Substitutions in a nanobody modelled against a bacterial putative Se/S carrier protein-like domain

The target was a bacterial putative Se/S carrier protein-like domain-containing protein, possibly a single domain of it.

Target sequence: MSYKLLTFKSVNYAMAAEKKTKDLGTRLITLPSWVTSDCGFGLKVGENLEAVLKILSRENIEGIYDLK

Starting nanobody, numbered sequentially along the chain: EVQLVESGGGLVQPGGSLRLSCAASGFTFSNYADAWFRQAPGKEREGVSGISSRNGRTYYADSVKGRFTISSDNAKNTVYLQMNSLRPEDTAVYYCARFDLRPSGGTFEVLETYWGKGTLVTVSS

Modelled complex:
Amino acid sequence: MSYKLLTFKSVNYAMAAEKKTKDLGTRLITLPSWVTSDCGFGLKVGENLEAVLKILSRENIEGIYDLK
Amino acid sequence: EVQLVESGGGLVQPGGSLRLSCAASGFTFSNYADAWFRQAPGKEREGVSGISSRNGRTYYADSVKGRFTISSDNAKNTVYLQMNSLRPEDTAVYYCARFDLRPSGGTFEVLETYWGKGTLVTVSS
């Protein structure tokens, strides 16, 4: 199972993103040490990345990274 | 019973300073992050600052960088927000939050978020 990490400019955006997408199996997580960001949280996304990206405002997403 | 209690709010003139405190009690988990949020009238609640219990790393919203400082006293289980150079737009109810963290691979998942009742800060002439 491969996961993606979405990063955001602020904690507000990360928390709102998790609320909007938890039906798709997303999880709010702390950022791994190799990610540089002003926000301490990101969104872990499994199989439903396309659906998640359709729900979320792309302007609020700072980055998309591979996990594991 | 878990509890977060904010204090230190009040009325202050522009350019002034306030120090907020958040006393935590009843929590048993060892991996957490603490944060301050604020909500101004007619606006959504927004993150202000955060601090990790693990490594002491701090985070700040762009609008408060250089003016606000978050710190913690682990012996007292208390988190502080020192607010300097206050502006009218800093007027809000300030909330303390604690995030319960669980290890998950190379990261931590947020299991639960706990909120205080808030303390009002008014910055006005």

All structures and changes in binding were computed, and none was checked by measurement.

Mutant 1. The starting design, which served as the first reference, received three CDR3 substitutions: phenylalanine 99 to valine, arginine 102 to isoleucine and phenylalanine 108 to isoleucine. Phe99 had rested against target Met15 and Phe41, Arg102 had lain near the like-charged target Arg27, and Phe108 had contacted and hydrogen-bonded to target Thr30. Predicted binding versus the reference was much weaker. No reliable bound arrangement emerged, possibly because valine was too small to fill the space of Phe99.

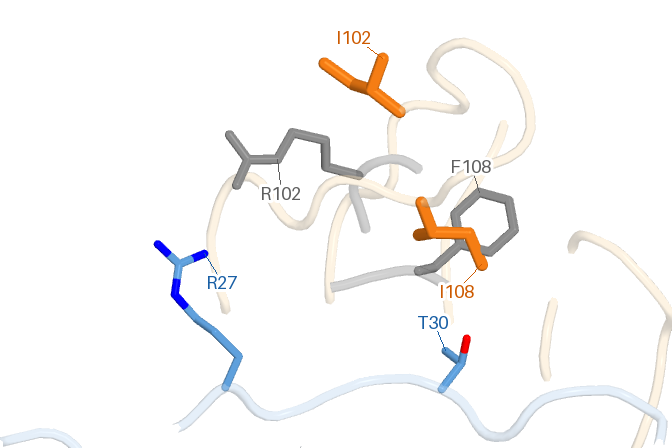
Phenylalanine 108 and arginine 102 to isoleucine, overlaid on the reference pose near target Arg27 and Thr30, with old side chains gray, new ones orange and target residues blue. In every panel, a dashed line is a polar contact in that particular model; some don't hold up in repeat predictions, and the text doesn't count them.

Mutant 2. In CDR3, leucine 101 was changed to aspartate, glutamate 109 to tyrosine and valine 110 to threonine. Leu101 had touched target Thr30, while Glu109 had lain along target Arg27 and Ile29 and formed salt bridges with Arg27 and Lys44. Val110 had shared a backbone hydrogen bond with target Leu28 and contacted Leu28 and Phe41. By the model's reckoning, this mutant was a far weaker binder. Its position was unresolved, and both the lost charge pairing and the polar replacements at nonpolar contacts were plausible causes.

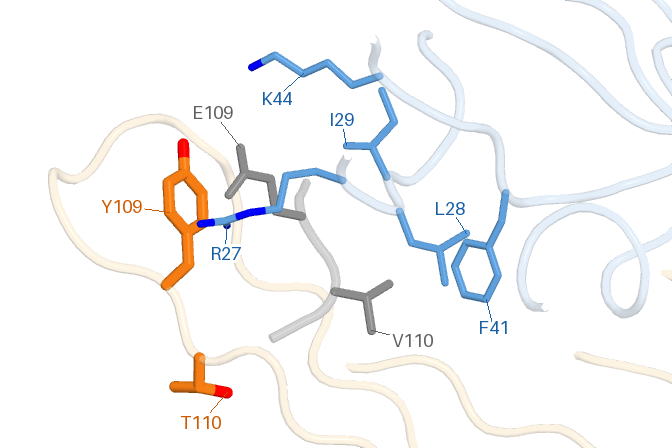
Glutamate 109 to tyrosine and valine 110 to threonine, overlaid on the reference pose near target Arg27, Leu28, Phe41 and Lys44.

Mutant 3. The substitutions were alanine 33 to valine in CDR1, with threonine 107 to valine and phenylalanine 108 to tyrosine in CDR3. Ala33 had made no lasting contact, Thr107 had touched target Ile29 and Pro32, and Phe108 had engaged target Thr30. Together they made predicted binding stronger, and all were carried into the new reference. Val33 reached target Phe41, Val107 kept only Ile29, and Tyr108 retained the backbone-to-backbone hydrogen bond with Thr30. Better nonpolar coverage of Phe41 and Ile29 may have helped, although no substitution was tested alone.

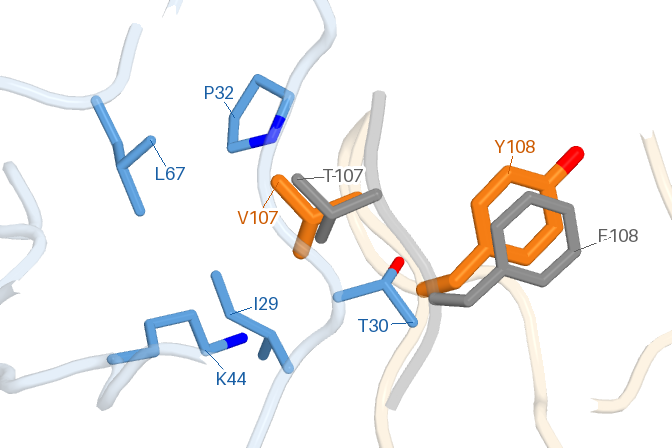
Phenylalanine 108 to tyrosine and threonine 107 to valine, with target Ile29, Thr30 and Pro32.

Mutant 4. CDR3 was altered by phenylalanine 99 to histidine, leucine 101 to glycine and glycine 105 to threonine. Phe99 had covered target Met15 and Phe41, Leu101 had met target Thr30, and Gly105 had no regular partner. Modelled association with the target seemed to deteriorate sharply. No dependable complex was obtained. A polar ring probably suited Met15 and Phe41 poorly, and moving a glycine may have reshaped the loop.

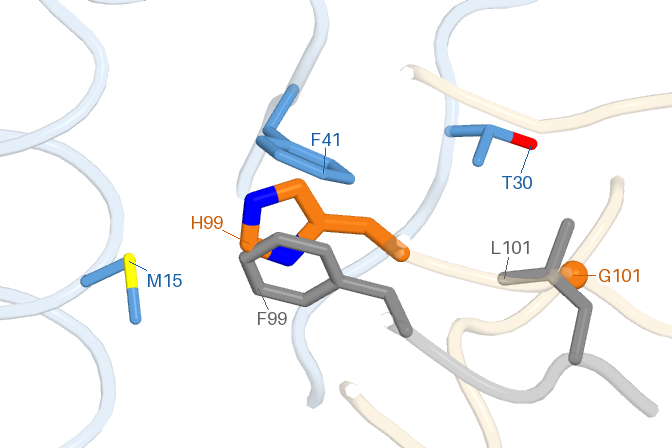
Phenylalanine 99 to histidine and leucine 101 to glycine, with target Met15, Thr30 and Phe41.

Mutant 5. Tyrosine 59 to arginine in CDR2 was combined with glutamate 109 to lysine and valine 110 to leucine. In the reference, Tyr59 had touched target Cys39, Glu109 had paired with target Lys44 beside Arg27, and Val110 had contacted target Leu28 and Phe41. The expected effect was a large weakening of binding. The model could not place the nanobody with confidence, perhaps because Lys109 would have faced two positive target residues.

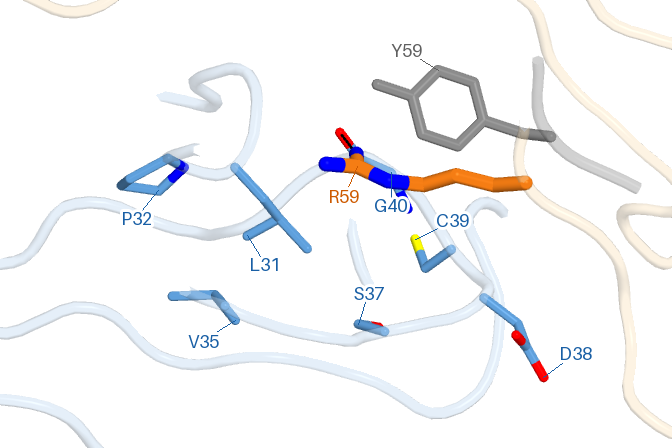
Tyrosine 59 to arginine, with target Ser37, Asp38, Cys39 and Gly40.

Mutant 6. Tyrosine 59 to arginine was paired with valine 107 to aspartate and glutamate 109 to glutamine. The old residues had contacted target Cys39, Ile29 and the Arg27/Ile29/Lys44 patch, respectively. Predicted affinity stood far below that of the reference. Arg59 hydrogen-bonded to the target Ser37 backbone and touched Gly40, while Asp107 stayed against Ile29 and took over the Lys44 salt bridge. Gln109 kept only Arg27, and framework Gly47 lost its hydrogen bond to target Asn12. Relocating the negative charge apparently did not compensate for these losses.

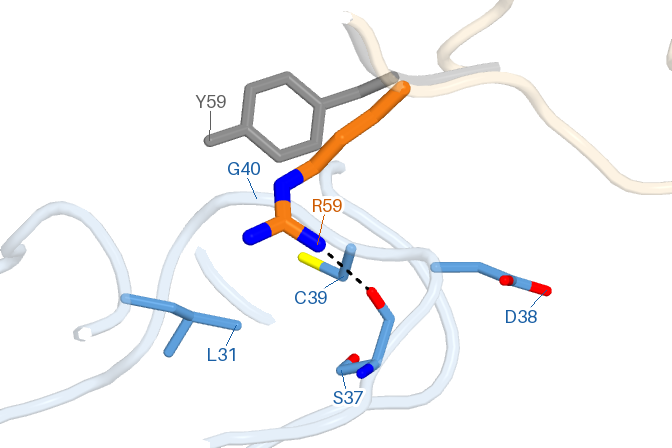
Tyrosine 59 to arginine, with target Leu31, Ser37, Cys39 and Gly40.

Mutant 7. The substitutions were arginine 57 to lysine in CDR2, phenylalanine 99 to leucine and valine 110 to asparagine. Arg57 had grazed the target loop from Leu31 to Ser37, while Phe99 and Val110 had both contacted target Phe41, along with Met15 and Leu28 respectively. Computed binding versus the reference was much weaker. The binding mode was uncertain, and the loss of nonpolar cover around Phe41 was a likely contributor.

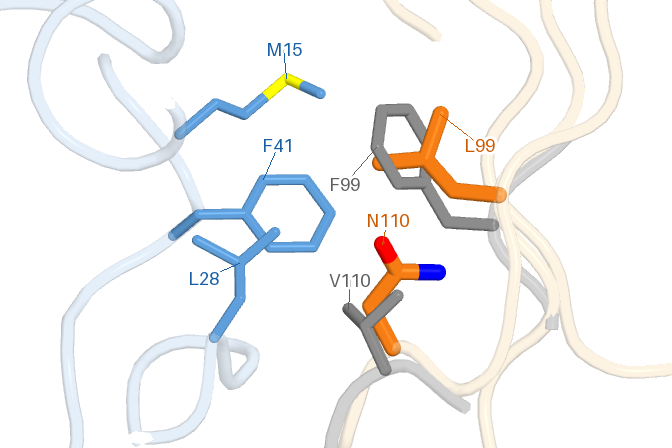
Valine 110 to asparagine and phenylalanine 99 to leucine, with target Met15, Leu28 and Phe41.

Mutant 8. Arginine 54 was changed to valine in CDR2, and leucine 111 to glutamate and threonine 113 to valine in CDR3. None of the old residues had touched the target consistently. The model rated this mutant a stronger binder, and it became the reference with all three substitutions. Val113 met target Met15, and Tyr108 regained its close contact with target Thr30. Val54 and Glu111 had no stable partners. Added nonpolar contact may have helped, as may a more negative nanobody facing target Arg27 and Lys44.

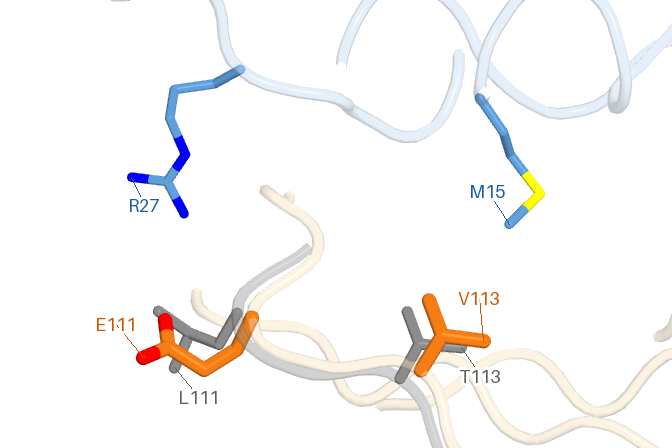
Threonine 113 to valine and leucine 111 to glutamate, with target Met15 and Arg27.

Mutant 9. This mutant carried arginine 57 to asparagine, serine 104 to leucine and valine 107 to glycine. Arg57 had brushed the target Leu31–Ser37 loop, Ser104 had just reached target Lys44, and Val107 had rested on target Ile29. The substitutions made predicted binding much weaker. Asn57 and Gly107 lost contact, and Leu104 remained marginal. Uncovering Ile29 and loosening CDR3 with a glycine were possible explanations.

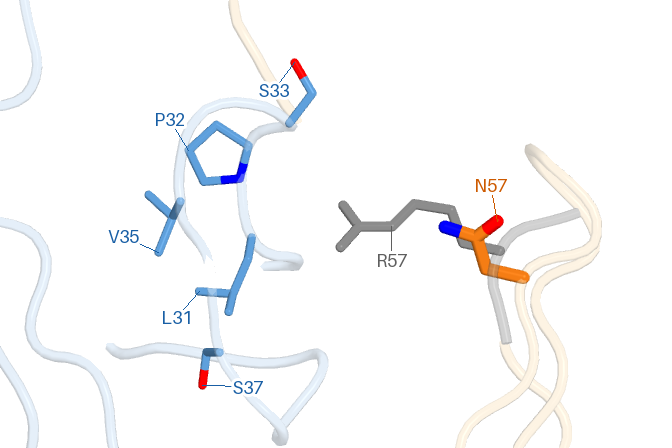
Arginine 57 to asparagine, with target Leu31, Pro32, Ser33, Val35 and Ser37.

Mutant 10. Leucine 101 to glycine was introduced with arginine 102 to asparagine and tyrosine 108 to tryptophan. Leu101 and Tyr108 had both contacted target Thr30, and Arg102 had been near target Arg27. Association seemed to deteriorate greatly in the model. Trp108 preserved the Thr30 contact and backbone bond, whereas Gly101 and Asn102 touched nothing steadily. Losing the leucine side chain may have outweighed any relief of charge repulsion.

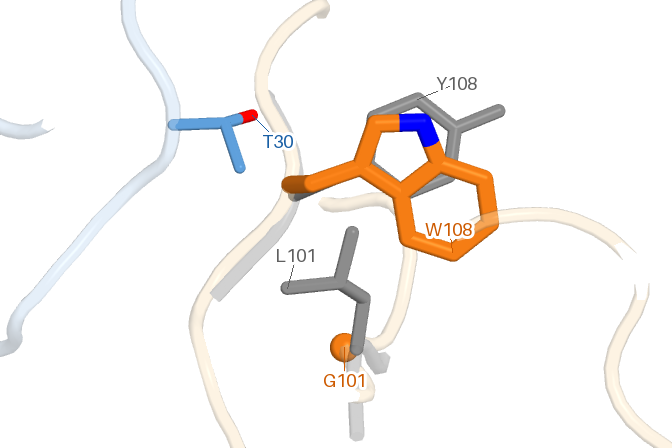
Tyrosine 108 to tryptophan and leucine 101 to glycine, with target Thr30.

Mutant 11. The substitutions were tyrosine 59 to leucine, phenylalanine 99 to tryptophan and glutamate 109 to aspartate. Tyr59 had lain on target Gly40, Phe99 on target Met15 and Phe41, and Glu109 across target Ile29, with salt bridges to Arg27 and Lys44. They were predicted to weaken binding greatly. Leu59 only skimmed Cys39 and Gly40, Trp99 kept the old contacts, and Asp109 retained only Lys44. The bond from nanobody Gly47 to target Asn12 disappeared. Aspartate was probably too short to span the patch, and tryptophan may have been too bulky.

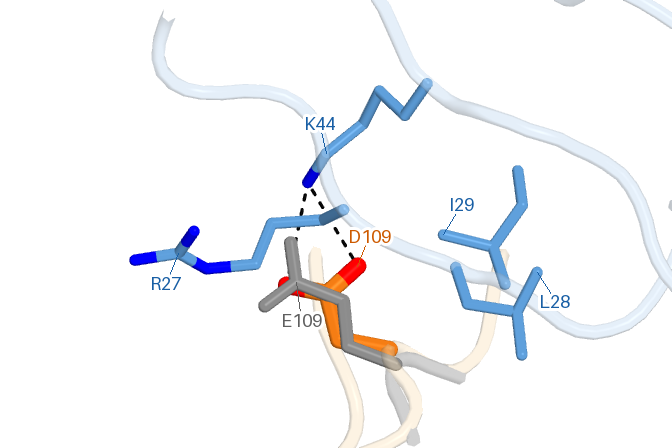
Glutamate 109 to aspartate, with target Arg27, Ile29 and Lys44.

Mutant 12. Tyrosine 108 was changed to isoleucine, glutamate 109 to serine and glutamate 111 to valine. Tyr108 had engaged target Thr30, Glu109 had bridged target Arg27 and Lys44, and Glu111 had no fixed partner. Computed affinity stood below that of the reference. Ile108 maintained contact and hydrogen bonding with Thr30, and Val111 stayed clear of the target. Ser109 touched Arg27 but formed no salt bridge, which suggested lost charge complementarity as the cause.

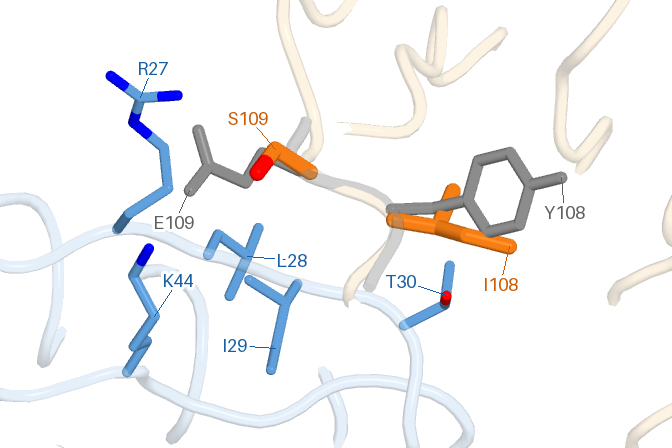
Glutamate 109 to serine and tyrosine 108 to isoleucine, with target Arg27, Ile29, Thr30 and Lys44.

Mutant 13. Valine 33 to arginine accompanied tyrosine 108 to isoleucine and glutamate 109 to asparagine. The old residues had met target Phe41, Thr30 and the Arg27/Ile29/Lys44 patch, respectively. Modelled binding versus the reference was much weaker. No trustworthy pose was found. Mutant 12 had stayed in place with Ile108 and a neutral residue 109, so suspicion fell on the long, charged Arg33 beside Phe41.

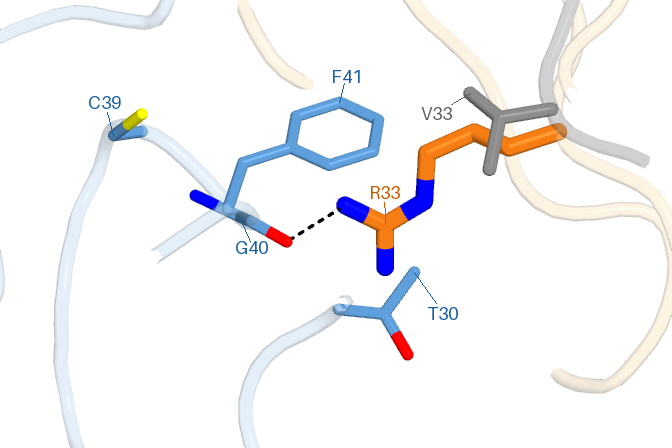
Valine 33 to arginine, with target Thr30, Cys39, Gly40 and Phe41.

Mutant 14. This mutant combined arginine 57 to phenylalanine, arginine 102 to histidine and tyrosine 108 to histidine. Arg57 had skirted the target Leu31–Ser37 loop, Arg102 had neighboured target Arg27, and Tyr108 had lain against target Thr30. By the model's reckoning, it bound about as well as the reference, which was retained. Phe57 lightly touched target Ser37 and Gly40, His102 had no steady contact, and His108 kept only the Thr30 backbone bond. These positions appeared fairly tolerant, although gains and losses could have cancelled.

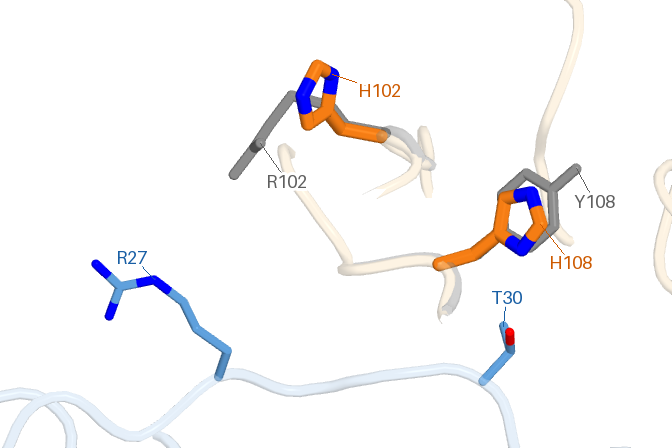
Tyrosine 108 and arginine 102 to histidine, with target Arg27 and Thr30.

Mutant 15. In CDR3, aspartate 100 was changed to glutamate, arginine 102 to lysine and valine 110 to aspartate. Asp100 had no persistent contact, Arg102 had been close to target Arg27, and Val110 had sat against target Leu28 and Phe41. The substitutions made predicted binding much weaker. The complex was poorly defined. The first two conserved charge, so a carboxylate placed against nonpolar Leu28 and Phe41 was the likeliest cause.

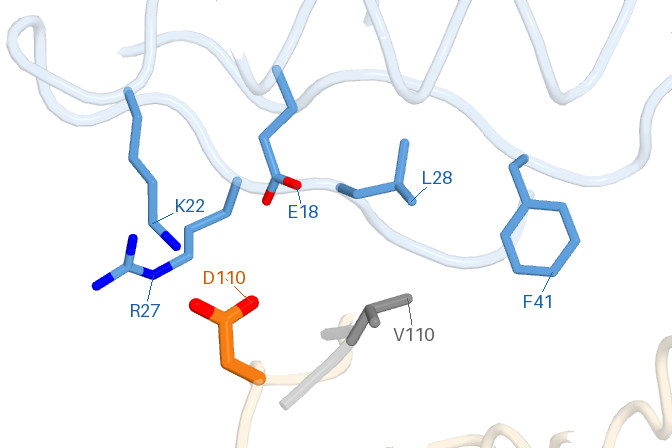
Valine 110 to aspartate, with target Arg27, Leu28 and Phe41.

Mutant 16. The substitutions were arginine 57 to glycine, leucine 101 to serine and arginine 102 to threonine. The old residues had been at the edge of the target Leu31–Ser37 loop, against target Thr30 and near target Arg27, respectively. Predicted association seemed to deteriorate. None of the new residues held a contact, and Tyr108 no longer lay against Thr30. Elsewhere, nanobody Tyr59 reached target Cys39, Phe99 reached target Leu28, and Ser104 hydrogen-bonded to target Lys44. These gains apparently did not offset the poorer coverage of Thr30.

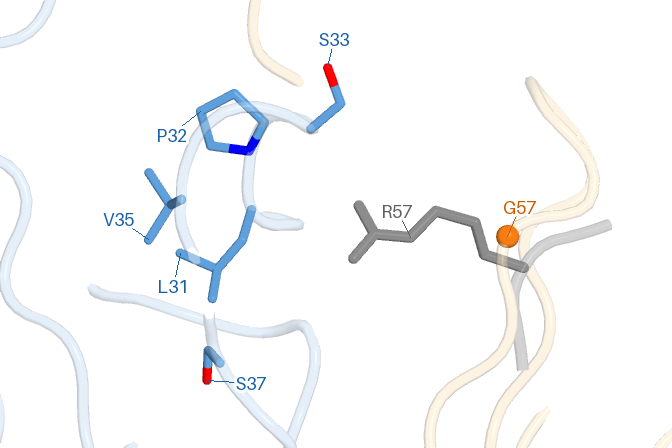
Arginine 57 to glycine, with target Leu31, Pro32, Ser33, Val35 and Ser37.

Mutant 17. Three consecutive residues were replaced: tyrosine 108 to threonine, glutamate 109 to serine and valine 110 to threonine. They had run along the target strand from Arg27 to Thr30, also reaching Phe41 and Lys44. The expected effect was a large weakening of binding. The nanobody had no convincing placement. Ser109 had cost less in mutant 12, so the threonines probably added to the loss, perhaps by bringing a hydroxyl against Leu28 and Phe41.

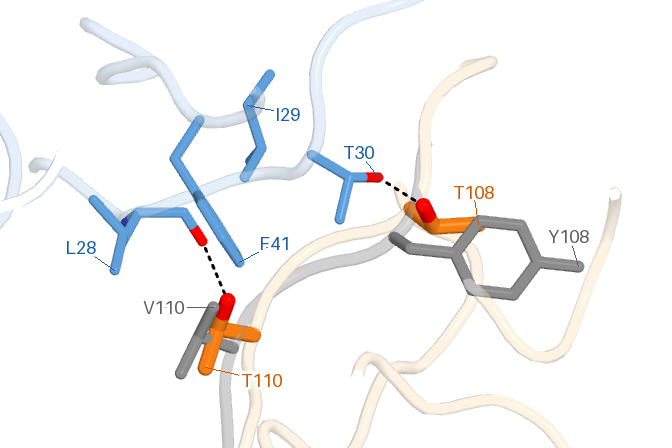
Valine 110 and tyrosine 108 to threonine, with target Leu28, Ile29, Thr30 and Phe41.

Mutant 18. Tyrosine 59 to histidine and tyrosine 108 to histidine were combined with valine 110 to phenylalanine. The old residues had contacted target Gly40, Thr30 and the Leu28/Phe41 pair, respectively. Predicted affinity stood below that of the reference. His59 touched Cys39 and Gly40, His108 kept only its backbone bond, and nanobody Arg57 gained hydrogen bonds to the target backbone at Pro32 and Val35. Phe110 held Leu28 and added a backbone hydrogen bond with target Arg27, but lost Phe41. The ring may have fitted this site less well than valine.

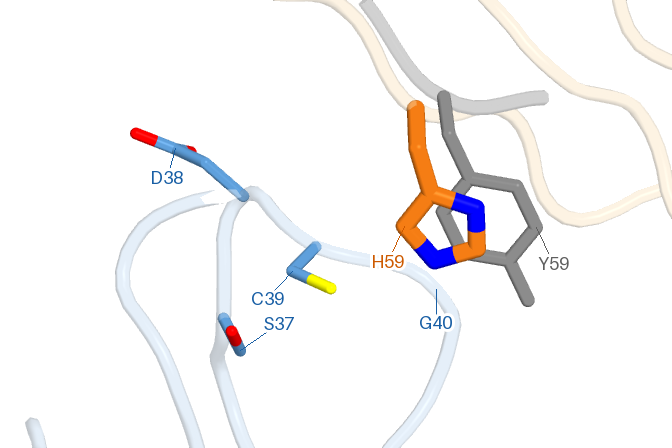
Tyrosine 59 to histidine, with target Ser37, Asp38, Cys39 and Gly40.

The best design was mutant 8, which carried Val33, Val54, Val107, Tyr108, Glu111 and Val113. It was predicted to bind far better than the starting design, with moderate confidence in the modelled interface.

Final sequence: EVQLVESGGGLVQPGGSLRLSCAASGFTFSNYVDAWFRQAPGKEREGVSGISSVNGRTYYADSVKGRFTISSDNAKNTVYLQMNSLRPEDTAVYYCARFDLRPSGGVYEVEEVYWGKGTLVTVSS

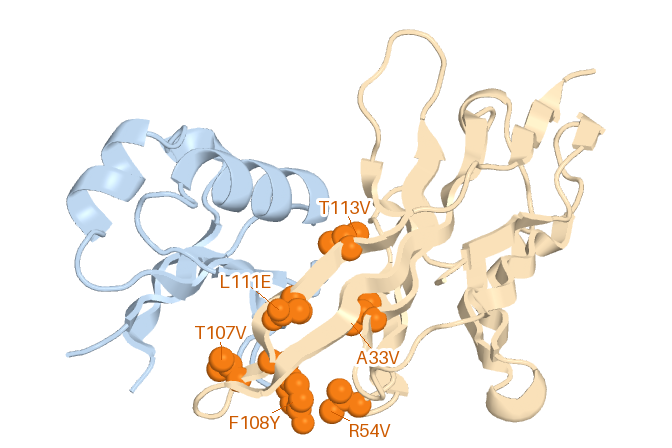
The final complex, with the target pale blue, the nanobody pale orange and side chains that differ from the start as orange spheres.

The predictions favored a CDR3 that ran along the target strand from Arg27 to Thr30, held by backbone hydrogen bonds from positions 108 and 110. Position 110 was best served by a compact nonpolar valine against target Leu28 and Phe41. Position 109 favored glutamate, long enough to cross Ile29 and pair with both Arg27 and Lys44. Leu101 and Val107 supplied nonpolar cover for Thr30 and Ile29, while position 108 kept its backbone bond with several different side chains.

On the adjoining surface, the predictions favored Phe99 against target Met15 and Phe41, supported by Val33 at Phe41 and Val113 at Met15. Nanobody Tyr59 lay against target Gly40. The framework contacts were never varied: Phe37 with target Val11 and Met15, Arg45 and Gly47 with Asn12, and Lys65 with Asp38.

The model disfavored mutants with polar or charged residues at 33 or 110, a shortened, neutral or positive residue at 109, glycine at 101 or 107, or any tested replacement of Phe99. Because substitutions always came in threes, each of these preferences remained an inference.